Q: The target is the DUF1398 domain-containing protein from Enterobacteriaceae: MELQLMLNHFFERVRKDANFNAFLIDLEYNNIAYYIYFVATGNVKIITHAGHFISIKSNRKLIKVNSTPNTQLIKLTSAKHFLGEHSYEKYCTDLATAGVFKWIVELNPKTRQYWSKDNQLLYIENVIMPL

The starting binder is a nanobody, numbered sequentially along its chain: QVQLQESGGGLVQPGGSLRLSCAASGTDFEFSVMGWYRQAPGKERELVASIILKTIAIYAESVEGRFTISRDNVKNTLYLQMNSLKPEDTAMYYCRDENTGSWGQGTQVTVSS

Backbone model:
Amino acid sequence: MELQLMLNHFFERVRKDANFNAFLIDLEYNNIAYYIYFVATGNVKIITHAGHFISIKSNRKLIKVNSTPNTQLIKLTSAKHFLGEHSYEKYCTDLATAGVFKWIVELNPKTRQYWSKDNQLLYIENVIMPL
Amino acid sequence: QVQLQESGGGLVQPGGSLRLSCAASGTDFEFSVMGWYRQAPGKERELVASIILKTIAIYAESVEGRFTISRDNVKNTLYLQMNSLKPEDTAMYYCRDENTGSWGQGTQVTVSS
């Protein structure tokens, strides 16, 4: 089993209901300030309040990120994310089509931010613990 | 300079438990991604579990719910608690520092009636 496949399964689990709550609790206990998911590569960077960072390198196939943003597609894709309606791969490919280069999850306040390659904030949403 | 020393392997009956330890030195242990791998006879070495920071753990499907990876950053020690062991868990188990690519020497786990 490759580490990237295990990471994909992990992120599929955490974007749904009670698993997401447990993930947020784990991040807080580990003194995490935010993490970044890079859509093109699948790489993850985790940043602590103390200023340390952990880089998790992916060997996932690269996804081309569109240069023209589509905020409506980001909103739709995000809504489906909370419903669990498509695979993590589909989520990443739809975000790439919508021009998302990276997303950032901050823990205080709890937000998810979608950023373009040119570091423009395309969409921001509150991360609300489901039920 | 990174040194990893596994221990805690042995012979156990199906359904039994073992706890593996990996003592680490020469590394920035707290911020290293650590993993347990295993290699059964005639098979390739495979990832069993990985841990990021204190509690963010990832497991192979075949061991999820039965194995628990953990770490003690004061003692610089990685652990694998192995419960409900099955004959197919028989393998040499290795710890790895994913940041440096360093391996331990391995500890044998044999599950046999």

A: All structures and outcomes here are computational predictions, and none is an assay measurement.

Q: What does F to L at binder position 31, in CDR1, do?

A: Predicted affinity decreases. F31 rests against target H52, whereas the leucine variant cannot be placed reliably on the target. A flat aromatic ring may suit that histidine better than a smaller, branched side chain. The starting design remains the baseline.

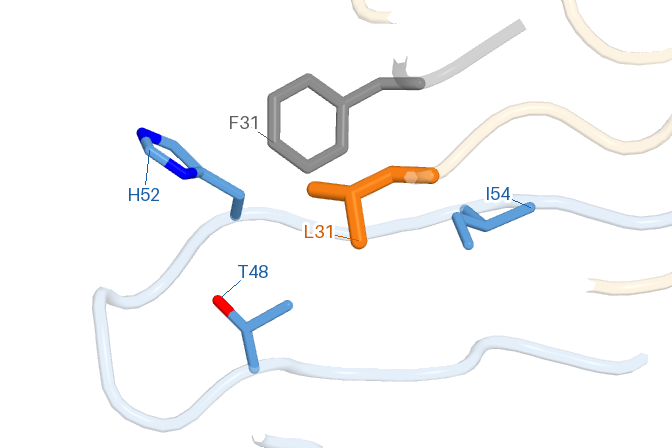
F to L at position 31 is shown near target T48, H52 and I54, with the old side chain gray, the new one orange and target residues blue. Each close-up shows one of several predicted models, with close polar atoms joined by dashes; the discussion ignores those that don't recur across predictions.

Q: How about V to I at position 33, in CDR1, with Y to I at position 59, in CDR2?

A: The ranking is essentially unchanged, so neither is kept. V33 only grazes target I54, while the longer isoleucine packs against target I54 and I56. However, binder I52 loses its contact with target I56, which may cancel the gain. Position 59 just brushes target M6 either way.

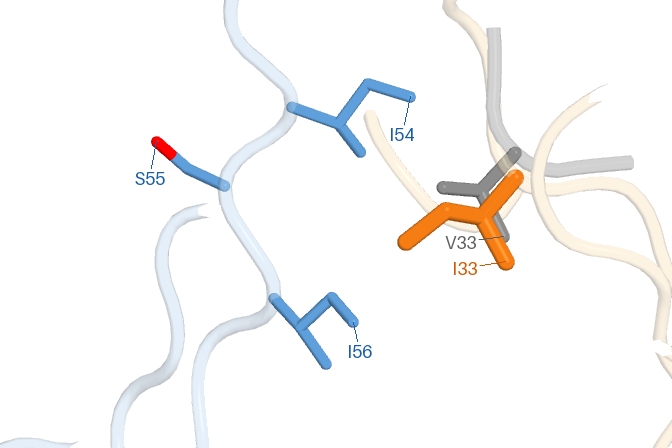
V to I at position 33 appears beside target I54, S55 and I56.

Q: And L to G at position 53 with Y to F at position 59, both in CDR2?

A: The predicted effect is about neutral, and the baseline stands. L53's packing against target N30, I32 and I54 disappears, as does position 59's light touch on target M6. The binder adopts a different pose, so the tie need not mean that L53 is dispensable in the original one.

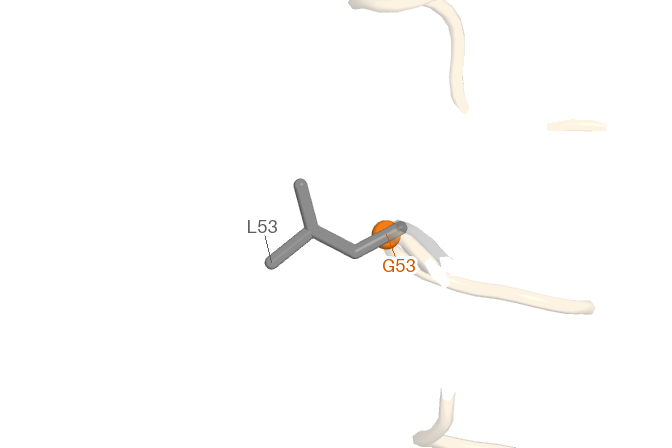
L to G at position 53 is shown with the old binder laid onto the new pose.

Q: What about L to F at position 53?

A: This variant ranks lower and is dropped. Leucine nestles among target N30, I32 and I54, but phenylalanine leaves the binding arrangement uncertain. Both are hydrophobic, so the rigid ring may be a poor match in shape.

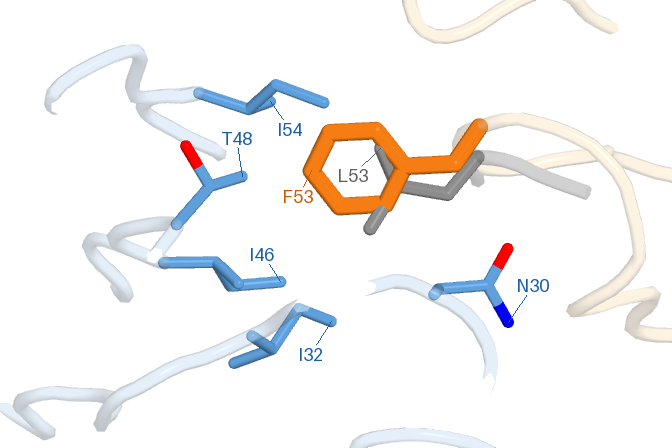
L to F at position 53 is drawn with target N30, I32, I46, T48 and I54.

Q: What follows from I to R at position 52 and A to P at position 57, both in CDR2?

A: The modelled interaction gets weaker. In the baseline, which stays, I52 contacts target I56 and A57 skims target F10; the variant has no dependable placement. Arginine may bring charge into a hydrophobic patch, or proline may distort the loop, but their effects cannot be separated.

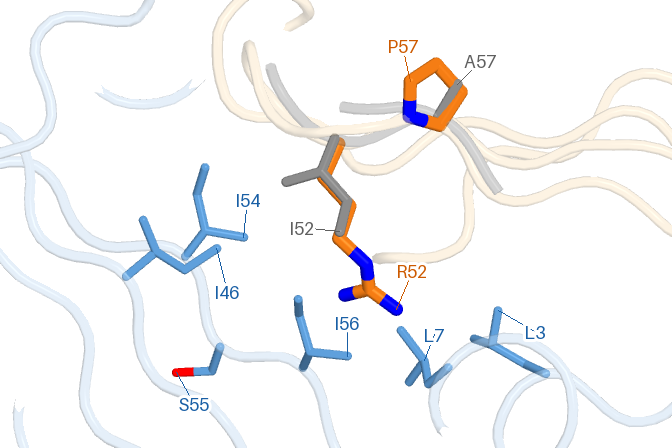
I to R at position 52 and A to P at position 57 are laid onto the earlier pose, near target L3, L7, I54 and I56.

Q: How does E to R at position 30, in CDR1, fare with N to S at position 99, in CDR3?

A: The predicted effect is negative, and both are discarded. Neither original residue holds a consistent target contact, and the variant's pose is uncertain, so the contacts do not explain this result.

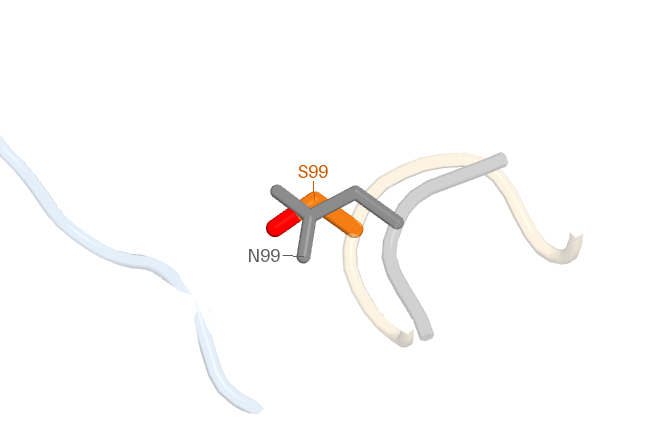
N to S at position 99 is shown in close-up.

Q: What about I to L at position 58 with Y to L at position 59, in CDR2?

A: Predicted affinity increases, making this the new baseline. I58 lies against target M6 and F10, and L58 keeps both while adding L7 on the same helix. Position 59 still only brushes target M6. Leucine's different branching plausibly fits the hydrophobic helix face better at 58, though this pair alone cannot assign the credit.

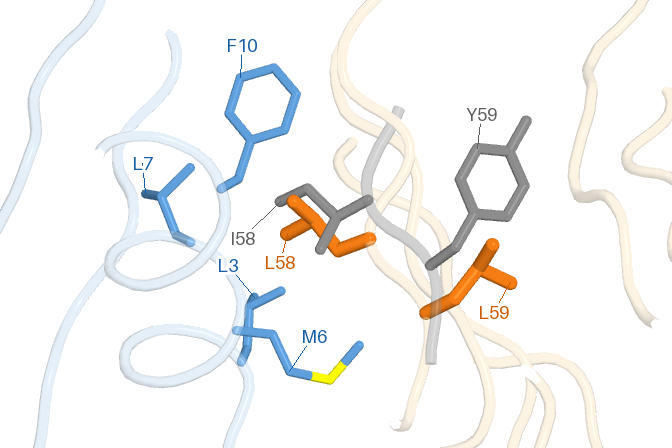
I to L at position 58 and Y to L at position 59 appear with target L3, M6, L7 and F10.

Q: What does I to Y at position 52 do?

A: It ranks far lower and is not kept. Isoleucine meets I56 on a target strand, while tyrosine yields no trustworthy pose. The site may have little tolerance for a large ring with a polar hydroxyl.

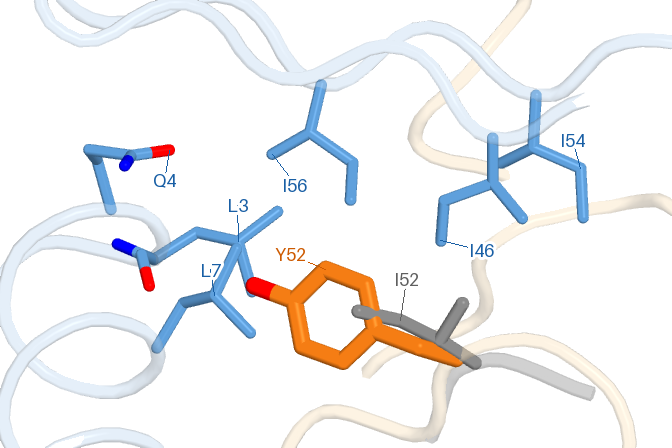
I to Y at position 52 is laid onto the earlier pose, near target L3, L7, I46, I54 and I56.

Q: And T to R at position 55, in CDR2, with E to D at position 98, in CDR3?

A: The modelled interaction gets stronger, and both mutations join the baseline. T55 contacts target D26 in the preceding baseline; R55 reaches both D26 and Y29, and binder K54 also gains contact with that tyrosine. Position 98 touches target L3 before and after. Long, positively charged arginine seems suited to an acidic residue beside an aromatic one, but the shorter acid at 98 may contribute too.

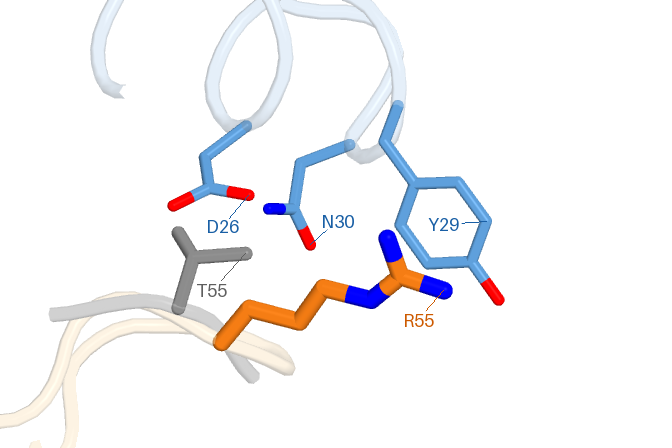
T to R at position 55 is shown with target D26, Y29 and N30.

Q: What happens with L to W at position 58?

A: Predicted affinity decreases, so leucine stays. Of L58's three target partners, M6, L7 and F10, tryptophan retains only M6, although binder I56 gains contact with target D26. The bulky ring probably cannot settle against the helix as leucine does.

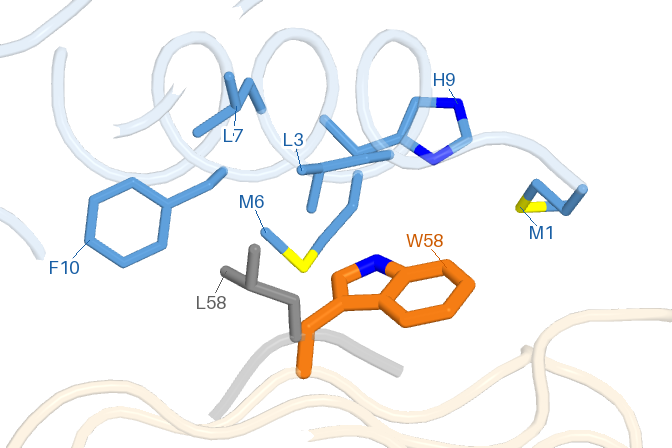
L to W at position 58 appears among target L3, M6, L7, H9 and F10.

Q: How about I to V at position 52 with D to Y at position 98?

A: The predicted effect is strongly negative, leaving the baseline as it is. I52 contacts target I56 and D98 contacts target L3, but the variant cannot be positioned with confidence. Valine may be too short, or tyrosine too bulky; either mutation or both could be responsible.

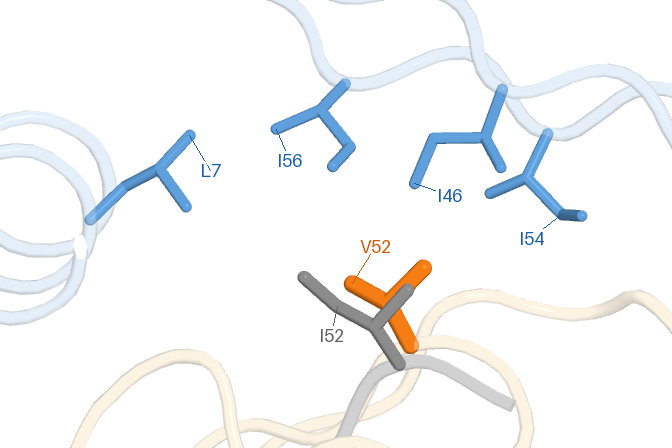
I to V at position 52 is laid onto the earlier pose, beside target L7, I46, I54 and I56.

Q: What comes of V to F at position 33 with S to W at position 50, in CDR2?

A: The modelled interaction gets much weaker, and neither is retained. V33 lightly touches target L3, I54 and I56, and S50 grazes L3. Both new rings press against target I56, W50 also meets target L3, and binder I56 gains target D26. However, the binder's framework residue L47 loses target L3. The added bulk may disrupt existing packing even as it creates contacts.

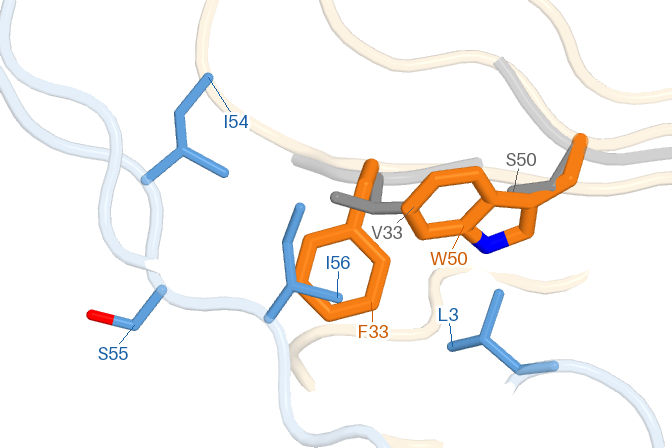
V to F at position 33 and S to W at position 50 are drawn with target L3, I54, S55 and I56.

Q: And R to Y at position 55?

A: Predicted affinity decreases sharply, so arginine remains. R55 lies against target D26 and Y29, while the tyrosine variant has no reliable pose. Losing the positive charge beside D26 is a plausible cause, as is trading a flexible chain for a stiff ring.

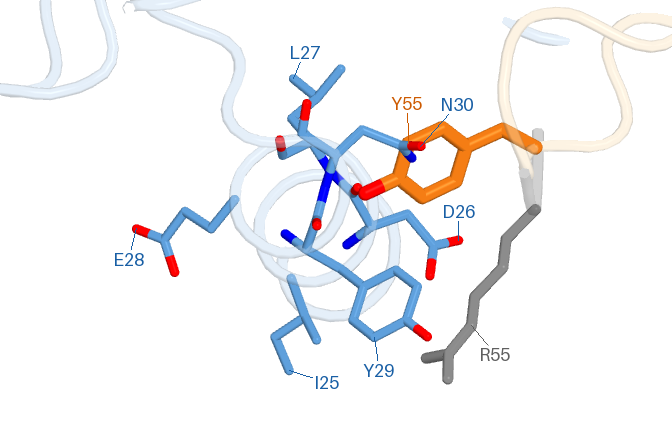
R to Y at position 55 is laid onto the earlier pose, near target D26, Y29 and N30.

Q: What does L to G at position 53 do by itself on this baseline?

A: The variant ranks far lower, and L53 stays. Glycine removes the side chain that meets target N30, I32 and I54, may loosen the loop, and leaves the placement unresolved. Its earlier neutral result comes with F59, another baseline and a different pose, so its cost appears to depend on context.

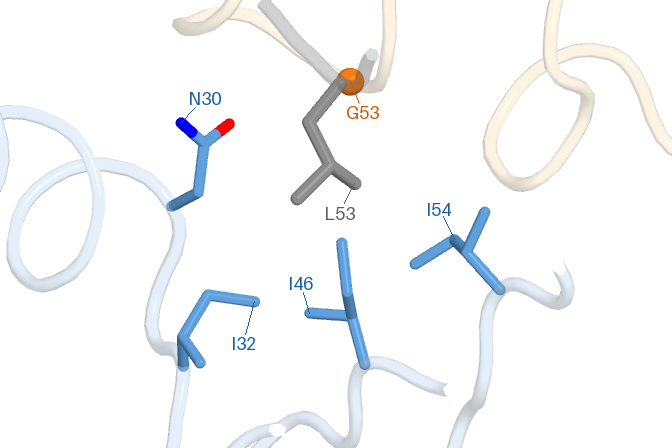
L to G at position 53 is laid onto the earlier pose, with target N30, I32, I46 and I54.

Q: What about L to Y at position 59?

A: The predicted effect is positive, and this return to the starting residue becomes the baseline. Either side chain makes only glancing contact with target M6. The gains lie elsewhere: binder L53 adds target I46, and binder I56 adds target F23 and D26. Tyrosine may help position CDR2 in this background. The result also suggests that L58 drives the earlier paired gain.

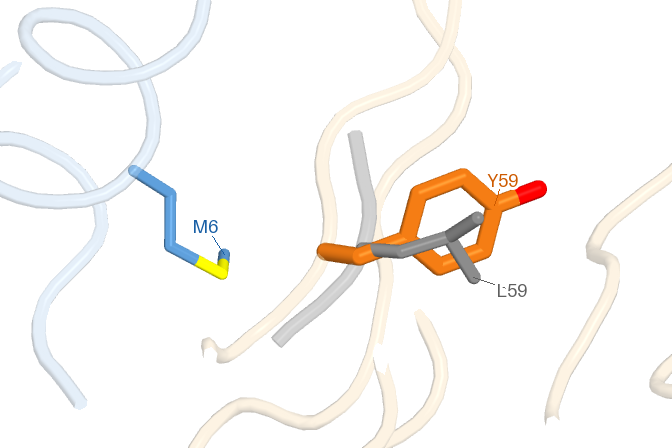
L to Y at position 59 is shown beside target M6.

Q: Which design is best overall?

A: The current baseline ranks far higher than the start, with moderate confidence in its predicted interface. It carries T to R at position 55, I to L at position 58 and E to D at position 98.

Its sequence is: QVQLQESGGGLVQPGGSLRLSCAASGTDFEFSVMGWYRQAPGKERELVASIILKRIALYAESVEGRFTISRDNVKNTLYLQMNSLKPEDTAMYYCRDDNTGSWGQGTQVTVSS

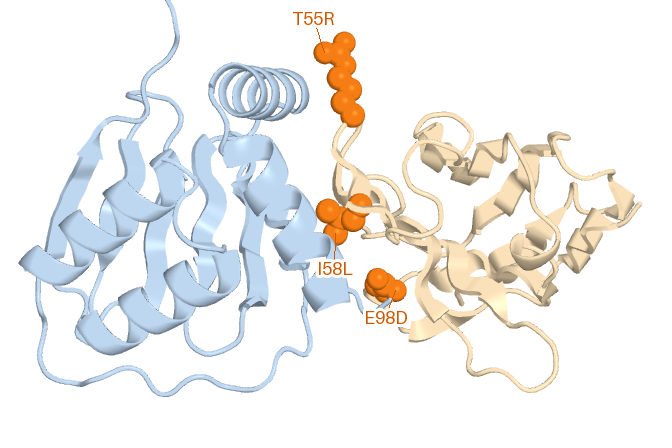
The whole final complex shows the target in pale blue and the binder in pale orange, with side chains that differ from the start as orange spheres.

Q: What does this target want from a binder?

A: The predictions favor an interface carried by medium-sized hydrophobic side chains in CDR2. On the target's helices, binder L58 covers M6, L7 and F10, and binder I56 covers F10, F23, D26 and L27. Toward the strands, binder I52 meets target I56, and binder L53 meets target N30, I32, I46 and I54. The binder's aromatic F31 adds packing against target H52 and I54, and its L47 against target L3 and M6.

They also favor long, positively charged side chains nearby. Binder R55 forms a salt bridge with target D26, both it and K54 lie against target Y29, and K54 has a backbone hydrogen bond to target N30. Tyrosine is preferred to leucine at 59, while D98's own contribution remains unresolved.

The predictions disfavor the aromatic replacements tried at 52, 53, 55 and 58, paired bulky rings at 33 and 50, leucine at 31 and, in this pose, glycine at 53. Fit appears to matter more here than added bulk.